Substitutions in an antibody Fv modelled against a YmaF family protein

The target was a YmaF family protein from Eubacteriales, possibly a single domain of it.

Target sequence: MYARNKQPDHDQRPHVHEYRNETSVDDRHRHRMEGITGPVVQVGNSHIHYLCGSTSFDDGHRHFYTDYTGPARYSRDDSHFHEYNGYVAHAGDPLHVHKYHDKTGPAIYSHFY

Starting Fv, numbered sequentially along each chain: VH: EVQLQQSGPVLVKPGASVKISCKASGYTIYSYMIHWVRQSNGKSLEWIGRIIASYGFISYKHNFKDKASLTVDKSSSTAYMELHSLTSEDSAVYYCARDPFDYWGQGTTLTVSS VL: QAVVTQESALTTSPGETVTLTCRSSTGAMTIFEFANWVQEKPDHLFTGLIAGTSNRFPGVPARFSGSLIGDKAALTITGAQTEDEAIYFCALITPYGVVFGGGTKLTVL

Co-folded model of the target and the binder:
Amino acid sequence: MYARNKQPDHDQRPHVHEYRNETSVDDRHRHRMEGITGPVVQVGNSHIHYLCGSTSFDDGHRHFYTDYTGPARYSRDDSHFHEYNGYVAHAGDPLHVHKYHDKTGPAIYSHFY
Amino acid sequence: EVQLQQSGPVLVKPGASVKISCKASGYTIYSYMIHWVRQSNGKSLEWIGRIIASYGFISYKHNFKDKASLTVDKSSSTAYMELHSLTSEDSAVYYCARDPFDYWGQGTTLTVSS
Amino acid sequence: QAVVTQESALTTSPGETVTLTCRSSTGAMTIFEFANWVQEKPDHLFTGLIAGTSNRFPGVPARFSGSLIGDKAALTITGAQTEDEAIYFCALITPYGVVFGGGTKLTVL
């Protein structure tokens, strides 16, 4: 497939993505993050998605997180994923954070689209 | 802790412009979307627009496209909304809110009096 | 254009369980929507409660929970308190912006 420039974002259909990752080890533990992103948010010629939820319960606590993915990254077959990275909110005793960096799974489309 | 501190109440004449500030503390304003919302007569909320500075992206509700201008100054951690060509219909309390609406500013009362 | 509909008012008593609903004119509320709940208390005090249907923000009392019930998003207060008397807004985040419901005034008597 030859390069394509200045095209609108190809995937205008309503969709979400699954995500699953493990945070960095901090304060001698880590957490699992998993869930479903929020819907498409249009940004220029691409789109992003919300990440919002709570981590697994580890070391006696959870961390809240809210973030955005980066823009869509398209494969040759026009499927796409999003990279994301950031920090969970402070929690625990002592108070601390964890980092995360991963990519989503492929798009999951609404049945009513 | 996360706080959004808005500029004080404003009284202006029709046709004027006003710039409302929203200073963020306790987080990095550049990385979060900021929404602007108004409430007229203590009733329902009306979404005005949103800005996410890290992507250089701004969107407005259609009827505010020519009414509002959103900016962010990263160095002062302050978001701004400028409202143009004000009429009495624009009298309301205006809020900034961090996406996804977890923290809100205290509101800025705008009175446009003839 | 989506319209978000909420009950205009509900009355409950301390200790009771009450459920507020949020419906979109464009169809059923599903995992493909991002429904959020915001509380307004007197003197224009706004705070977020729930994002993405069910994610309670830190510091929000556990008696508040969000879910999907049928084709609607729901905010349930289990064991209502007198300080829960407030106006509750549903916000639907869409690709093109945000749509607020009209708000539900909850009275706790």

All structures and outcomes here were computed from a model of the interface, and none was confirmed by experiment.

Trial 1 made the light-chain substitution E33L in CDR-L1, where the glutamate only grazed target P39. The variant underperformed the starting design in silico by a wide margin. No reliable binding pose was obtained. So marginal a contact did not explain the loss, although the glutamate may have supported the shape of its loop.

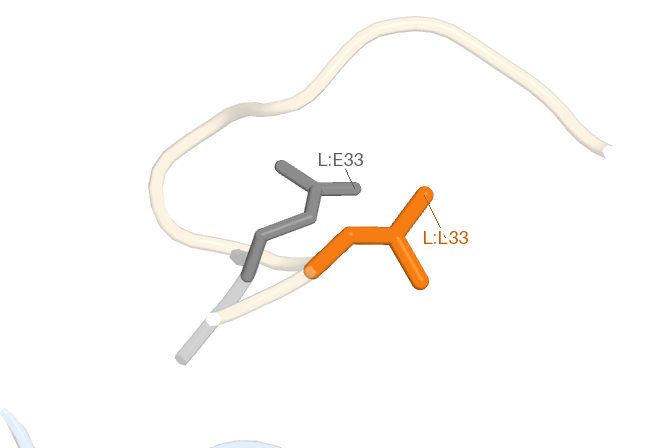
Light-chain E33L, with no target residue near enough to draw; close-ups show the old side chain in gray, the new one in orange and target residues in blue. The close-ups each come from a single predicted structure, whose polar contacts are dashed; the text follows the consensus of the predictions, so the two can differ.

Trial 2 tested light-chain F32S. This CDR-L1 phenylalanine lay against target H15, V16, I108, Y109 and S110, bridging segments from both ends of the target sequence. Predicted affinity was far lower, and the complex could not be modelled with confidence. A small, polar serine probably could not replace the broad nonpolar surface of the ring.

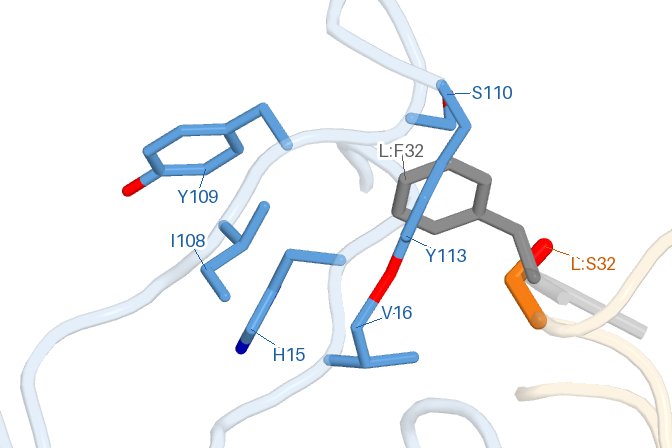
Light-chain F32S with target H15, V16, I108, Y109, S110 and Y113.

In trial 3, light-chain I31E replaced a CDR-L1 isoleucine that lightly brushed target V16. The substitution was predicted to be harmful. The glutamate found no stable partner and the pose shifted, costing light-chain F32 its contact with target H15 and heavy-chain D99 its hydrogen bond to target Y68. A charge may have been poorly suited to the edge of this largely nonpolar patch.

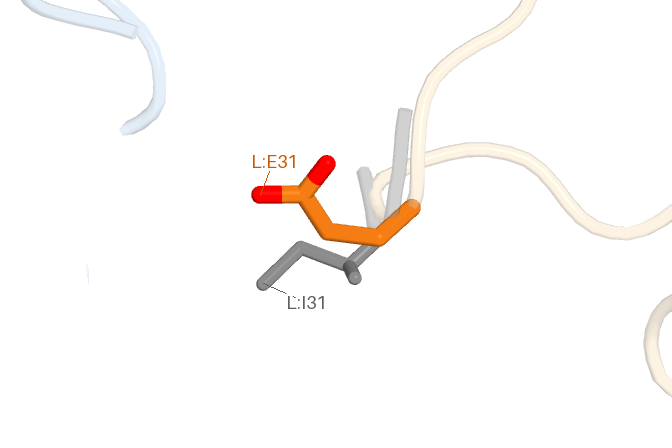
Light-chain I31E, with no target residue within drawing distance.

Trial 4 introduced light-chain F57L in CDR-L2, where the phenylalanine rested on target F64. The variant outperformed the starting design in silico and became the running best. Leucine kept the contact with target F64, while light-chain F34 gained one with target T37. An aromatic ring thus appeared unnecessary here, and the smaller hydrophobic side chain may have let the light chain settle more closely.

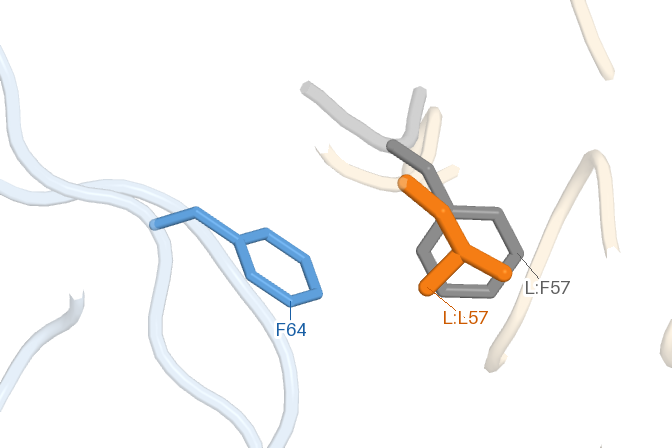
Light-chain F57L with target F64.

Trial 5 combined light-chain F34R and R56S. F34, in CDR-L1, covered target T37, G38, P39, Y50 and C52, whereas R56, in CDR-L2, was only at the fringe of target F64. The pair was predicted to be very harmful, and no dependable pose emerged. Placing a charge on the uncharged surface beneath F34 was the likelier cause, but neither substitution was tested alone.

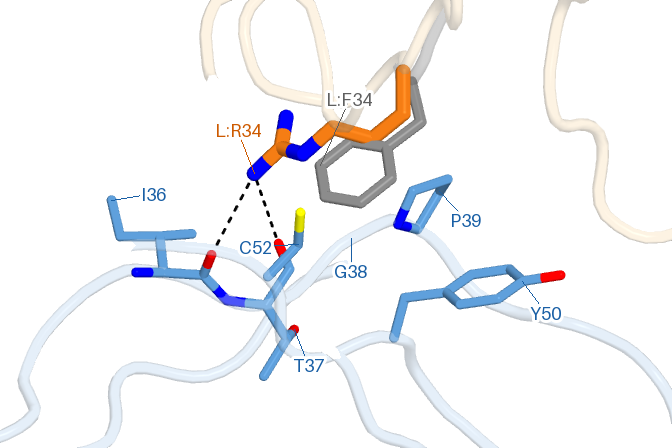
Light-chain F34R with target I36, T37, G38, P39, Y50 and C52.

Trial 6 examined heavy-chain S54R, at a CDR-H2 serine with no persistent target contact. Predicted affinity was higher, and the variant became the running best. The arginine formed a salt bridge with target D67 and both hydrogen-bonded to and lay against target Y68. Its length and positive charge probably allowed it to engage an acidic site beyond the reach of serine.

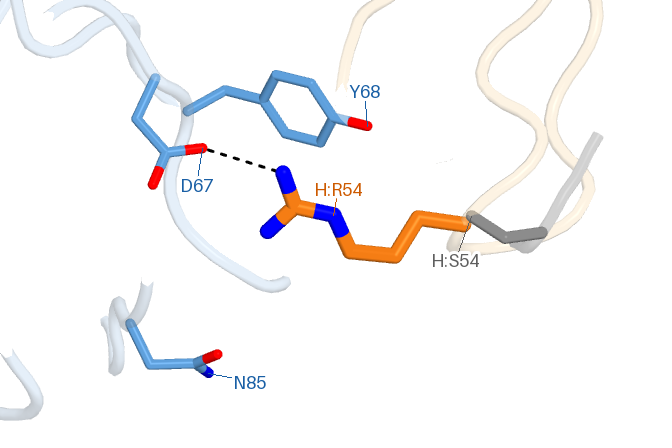
Heavy-chain S54R with target D67, Y68 and N85.

Trial 7 paired heavy-chain I52V with light-chain F32L. I52, in CDR-H2, contacted target Y68, and F32 by then touched target Y113 as well as its original partners. The variant underperformed the running best in silico. Valine still reached target Y68, and leucine retained target H15, V16, S110 and Y113 but lost I108 and Y109. That reduced coverage was a plausible cause, though the trial could not separate the substitutions.

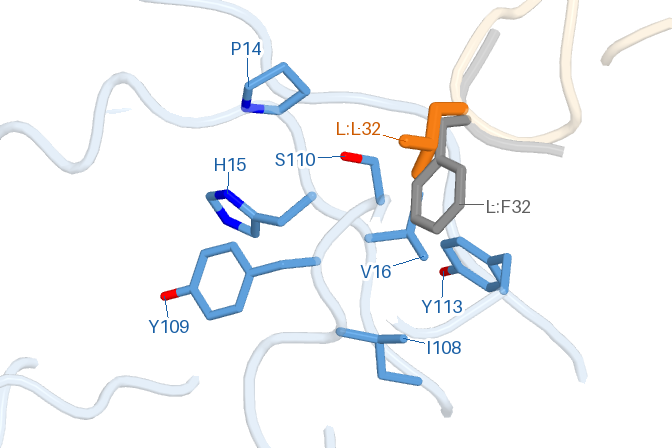
Light-chain F32L with target P14, H15, V16, I108, Y109, S110 and Y113.

In trial 8, heavy-chain S59V altered a CDR-H2 serine that made only glancing contact with target Q42. Predicted affinity fell sharply. Valine merely skimmed target Q42 and V43, while heavy-chain M33 and D99 both lost their packing against target Y50. The branched side chain may have disturbed how the heavy chain sat, giving up central contacts for little in return.

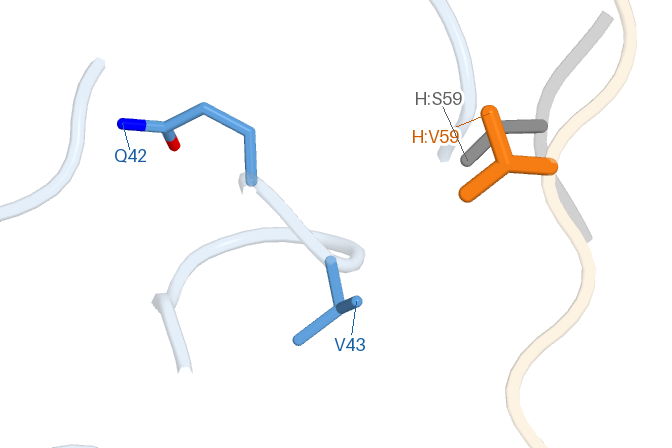
Heavy-chain S59V with target Q42 and V43.

Trial 9 brought together light-chain F32L and P95G. F32 occupied its patch around target H15 and Y109, and P95, in CDR-L3, shared a backbone-to-backbone hydrogen bond with target Q42. The combination was predicted to be harmful. Leucine held only target H15, V16 and S110, and the glycine backbone bonded to target V40 instead. Light-chain N55 gained contacts with target G53 and F64, but heavy-chain D99 no longer packed against target Y50, nor light-chain Y96 against target Q42. The shrunken footprint at position 32 was again a possible explanation.

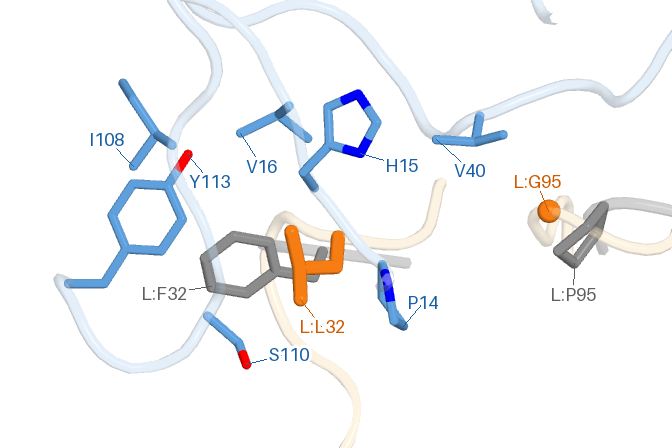
Light-chain F32L and P95G with target P14, H15, V16, V40, I108, S110 and Y113.

Trial 10 combined heavy-chain F57S with light-chain P95G. The CDR-H2 phenylalanine lay on target V43 and G44, and the proline had its backbone bond to target Q42. This variant outperformed the running best in silico and replaced it. Serine hydrogen-bonded to the backbone of target Q42 and still touched V43, while glycine barely reached target P39 and V40.

Heavy-chain M33 gained packing with target V41 and a backbone hydrogen bond to target Y68. Heavy-chain Y55 exchanged target G70 and P71 for V43, and heavy-chain P100 lost target T66. The smaller residues may have allowed a closer fit along the target strand, but neither could be credited individually.

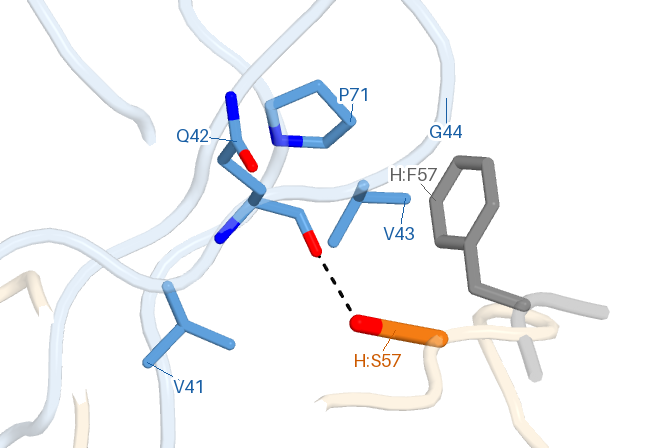
Heavy-chain F57S with target V41, Q42, V43, G44 and P71.

Trial 11 tested heavy-chain I52V together with light-chain V98W. I52 rested against target Y68, whereas V98, in CDR-L3, had no consistent target contact. Predicted affinity was much lower than for the running best. Tryptophan packed against target Y50 and hydrogen-bonded to Y68, but the pose moved and the new valine lost target Y68. Heavy-chain M33 gave up target V41, Y50 and its backbone bond to Y68. New contacts from heavy-chain R50, Y55 and D99 apparently did not compensate.

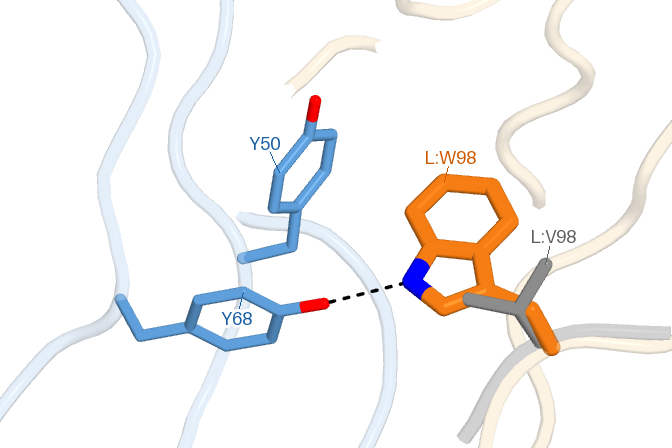
Light-chain V98W with target Y50 and Y68, the old binder overlaid on the new pose.

Trial 12 made light-chain V98W alone, again replacing the valine that stood clear of the target. The variant underperformed heavily in silico. Tryptophan engaged target Y50 and Y68 as before, the pose shifted, and heavy-chain M33 lost the same interactions. M33 touched target D67 instead, and heavy-chain D99 gained hydrogen bonds to target Y50 and T66. This substitution was therefore sufficient for a large loss, probably because the bulky ring intruded where the heavy chain already fitted the target tyrosines.

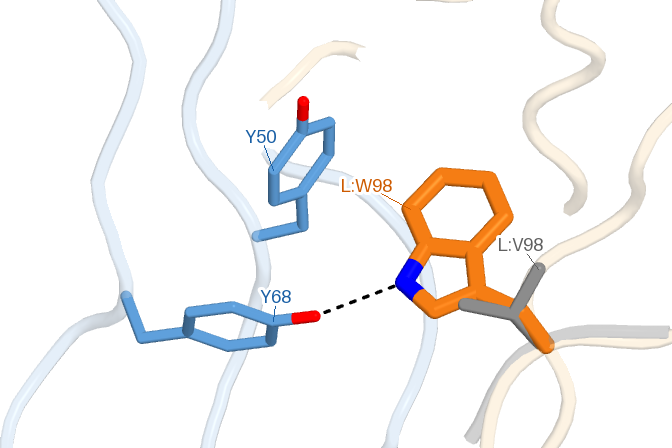
Light-chain V98W and target Y50 and Y68, with the old binder superimposed on the new pose.

Trial 13 isolated light-chain F32L, at the ring spanning target H15, V16, I108, Y109, S110 and Y113. The substitution was predicted to be strongly harmful. Leucine touched target P14, H15, S110 and Y113, leaving V16 to light-chain I31, and light-chain F34 lost target P39, Y50 and C52. Hydrophobicity alone thus seemed insufficient, and the large, flat ring may also have held the rest of CDR-L1 in place.

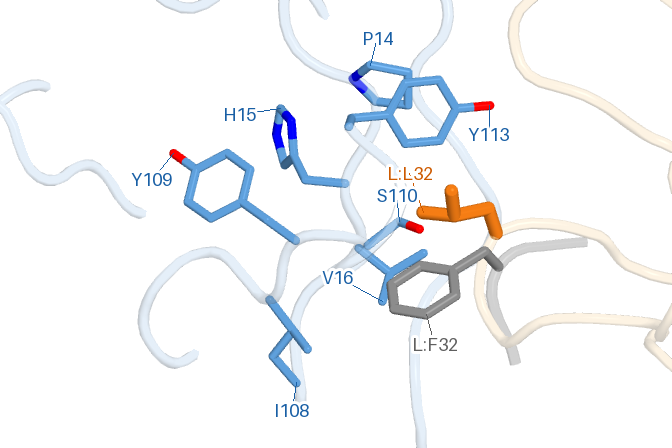
Light-chain F32L with target P14, H15, V16, I108, Y109, S110 and Y113.

In trial 14, light-chain A51R changed a framework alanine that sat against target F64. Predicted affinity dropped steeply. Arginine contacted target C52 and hydrogen-bonded to T66, but light-chain F34 lost target T37, and light-chain N55 lost both target F64 and its hydrogen bond to the backbone of target S54. The long side chain probably crowded a closely fitted region.

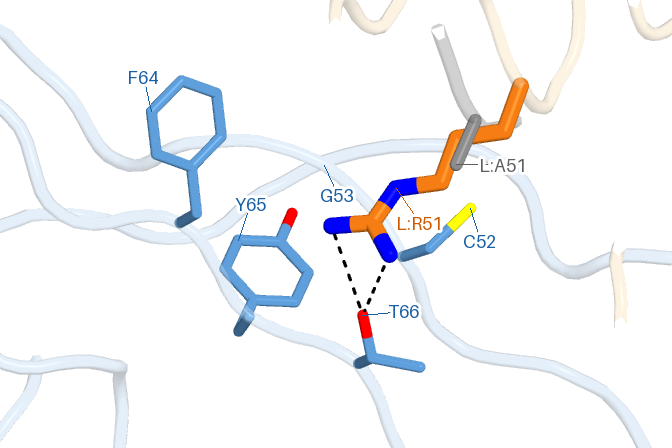
Light-chain A51R with target C52, G53, F64, Y65 and T66.

Trial 15 introduced light-chain I93L in CDR-L3, where the isoleucine abutted target Y50. The substitution was predicted to be harmless but no improvement, so it was not carried forward. Leucine preserved the contact. Heavy-chain R50 gained a hydrogen bond to the backbone of target Q42, and light-chain N55 traded its bond to target S54 for packing with C52. Either aliphatic isomer appeared adequate beside the tyrosine.

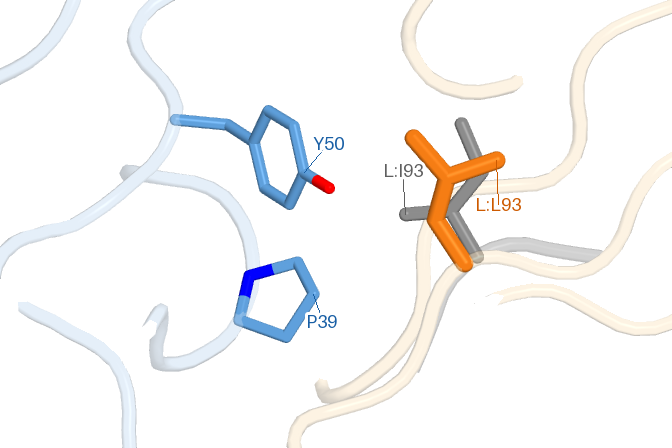
Light-chain I93L with target P39 and Y50.

Trial 16 paired light-chain F32L with Y96S. F32 bridged the two ends of the target sequence, while Y96, in CDR-L3, scarcely met target P14. The variant fell far short of the running best in silico. Serine made no lasting contact, and light-chain I31 picked up target V16. Leucine touched target P14, H15 and V16 but released the C-terminal segment, consistent with the earlier losses at this position.

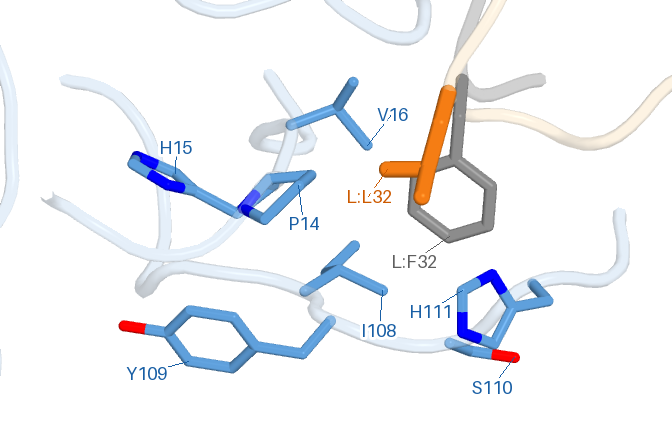
Light-chain F32L with target P14, H15, V16, I108, Y109, S110 and H111.

Trial 17 tested light-chain A51M, at the framework alanine adjoining target F64. This was predicted to be very harmful, and no trustworthy pose resulted. Because uncharged methionine fared badly just as arginine had, size rather than charge was the likely constraint.

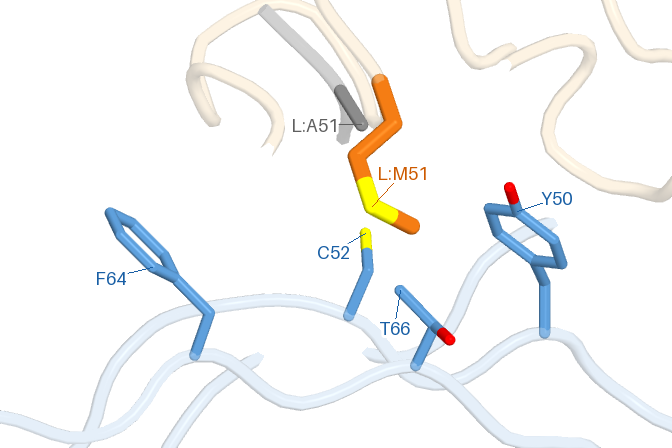
Light-chain A51M with target Y50, C52, F64 and T66.

Trial 18 made light-chain Y96S alone, removing the ring that grazed target P14. Predicted affinity was essentially unchanged, and the running best was retained. Serine had no stable target contact, suggesting that the tyrosine contributed little in this design and that F32L accounted for the loss in trial 16.

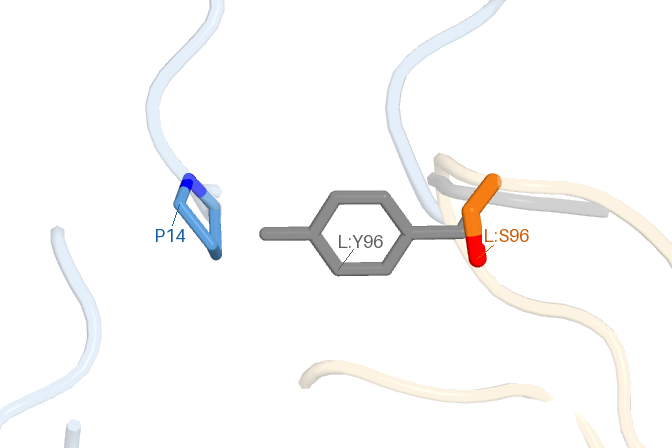
Light-chain Y96S with target P14.

The best design overall was that of trial 10, carrying heavy-chain S54R and F57S and light-chain F57L and P95G. Its interface was modelled with confidence, and it far outperformed the starting design in silico.

Final sequence: VH: EVQLQQSGPVLVKPGASVKISCKASGYTIYSYMIHWVRQSNGKSLEWIGRIIARYGSISYKHNFKDKASLTVDKSSSTAYMELHSLTSEDSAVYYCARDPFDYWGQGTTLTVSS VL: QAVVTQESALTTSPGETVTLTCRSSTGAMTIFEFANWVQEKPDHLFTGLIAGTSNRLPGVPARFSGSLIGDKAALTITGAQTEDEAIYFCALITGYGVVFGGGTKLTVL

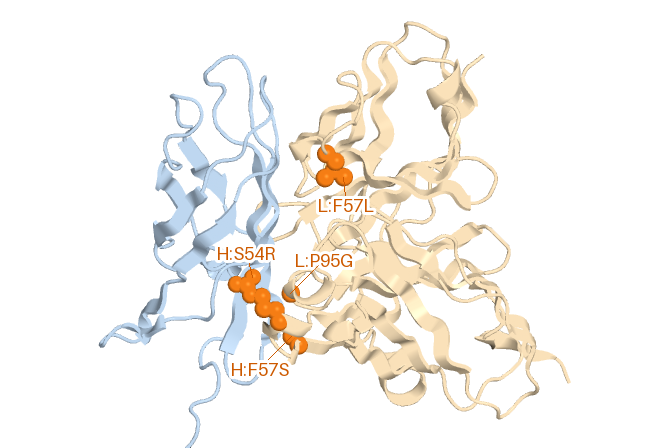
The final complex, with the target in pale blue, the binder in pale orange and side chains differing from the start as orange spheres.

Against this target, the predictions favored a large aromatic residue at light-chain 32, bridging target H15 and V16 to the segment around Y109. They were also consistent with keeping light-chain F34 over target T37 to P39, Y50 and C52. Target Y50 and Y68 formed a central site, served by heavy-chain M33, I52 and D99 and by isoleucine or leucine at light-chain 93. Near target F64, a small alanine at light-chain 51 and leucine at light-chain 57 were preferred.

At the periphery, the predictions favored arginine at heavy-chain 54, although its salt bridge to target D67 was not among the steady contacts of the final model. Serine at heavy-chain 57, bonded to the backbone of target Q42, was favored in combination with glycine at light-chain 95. The predictions argued against smaller residues at light-chain 32, added bulk at light-chain 51 or 98, a negative charge at light-chain 31, leucine at light-chain 33 and valine at heavy-chain 59. New contacts were generally disfavored when they displaced the existing packing around target Y50, F64 and Y68.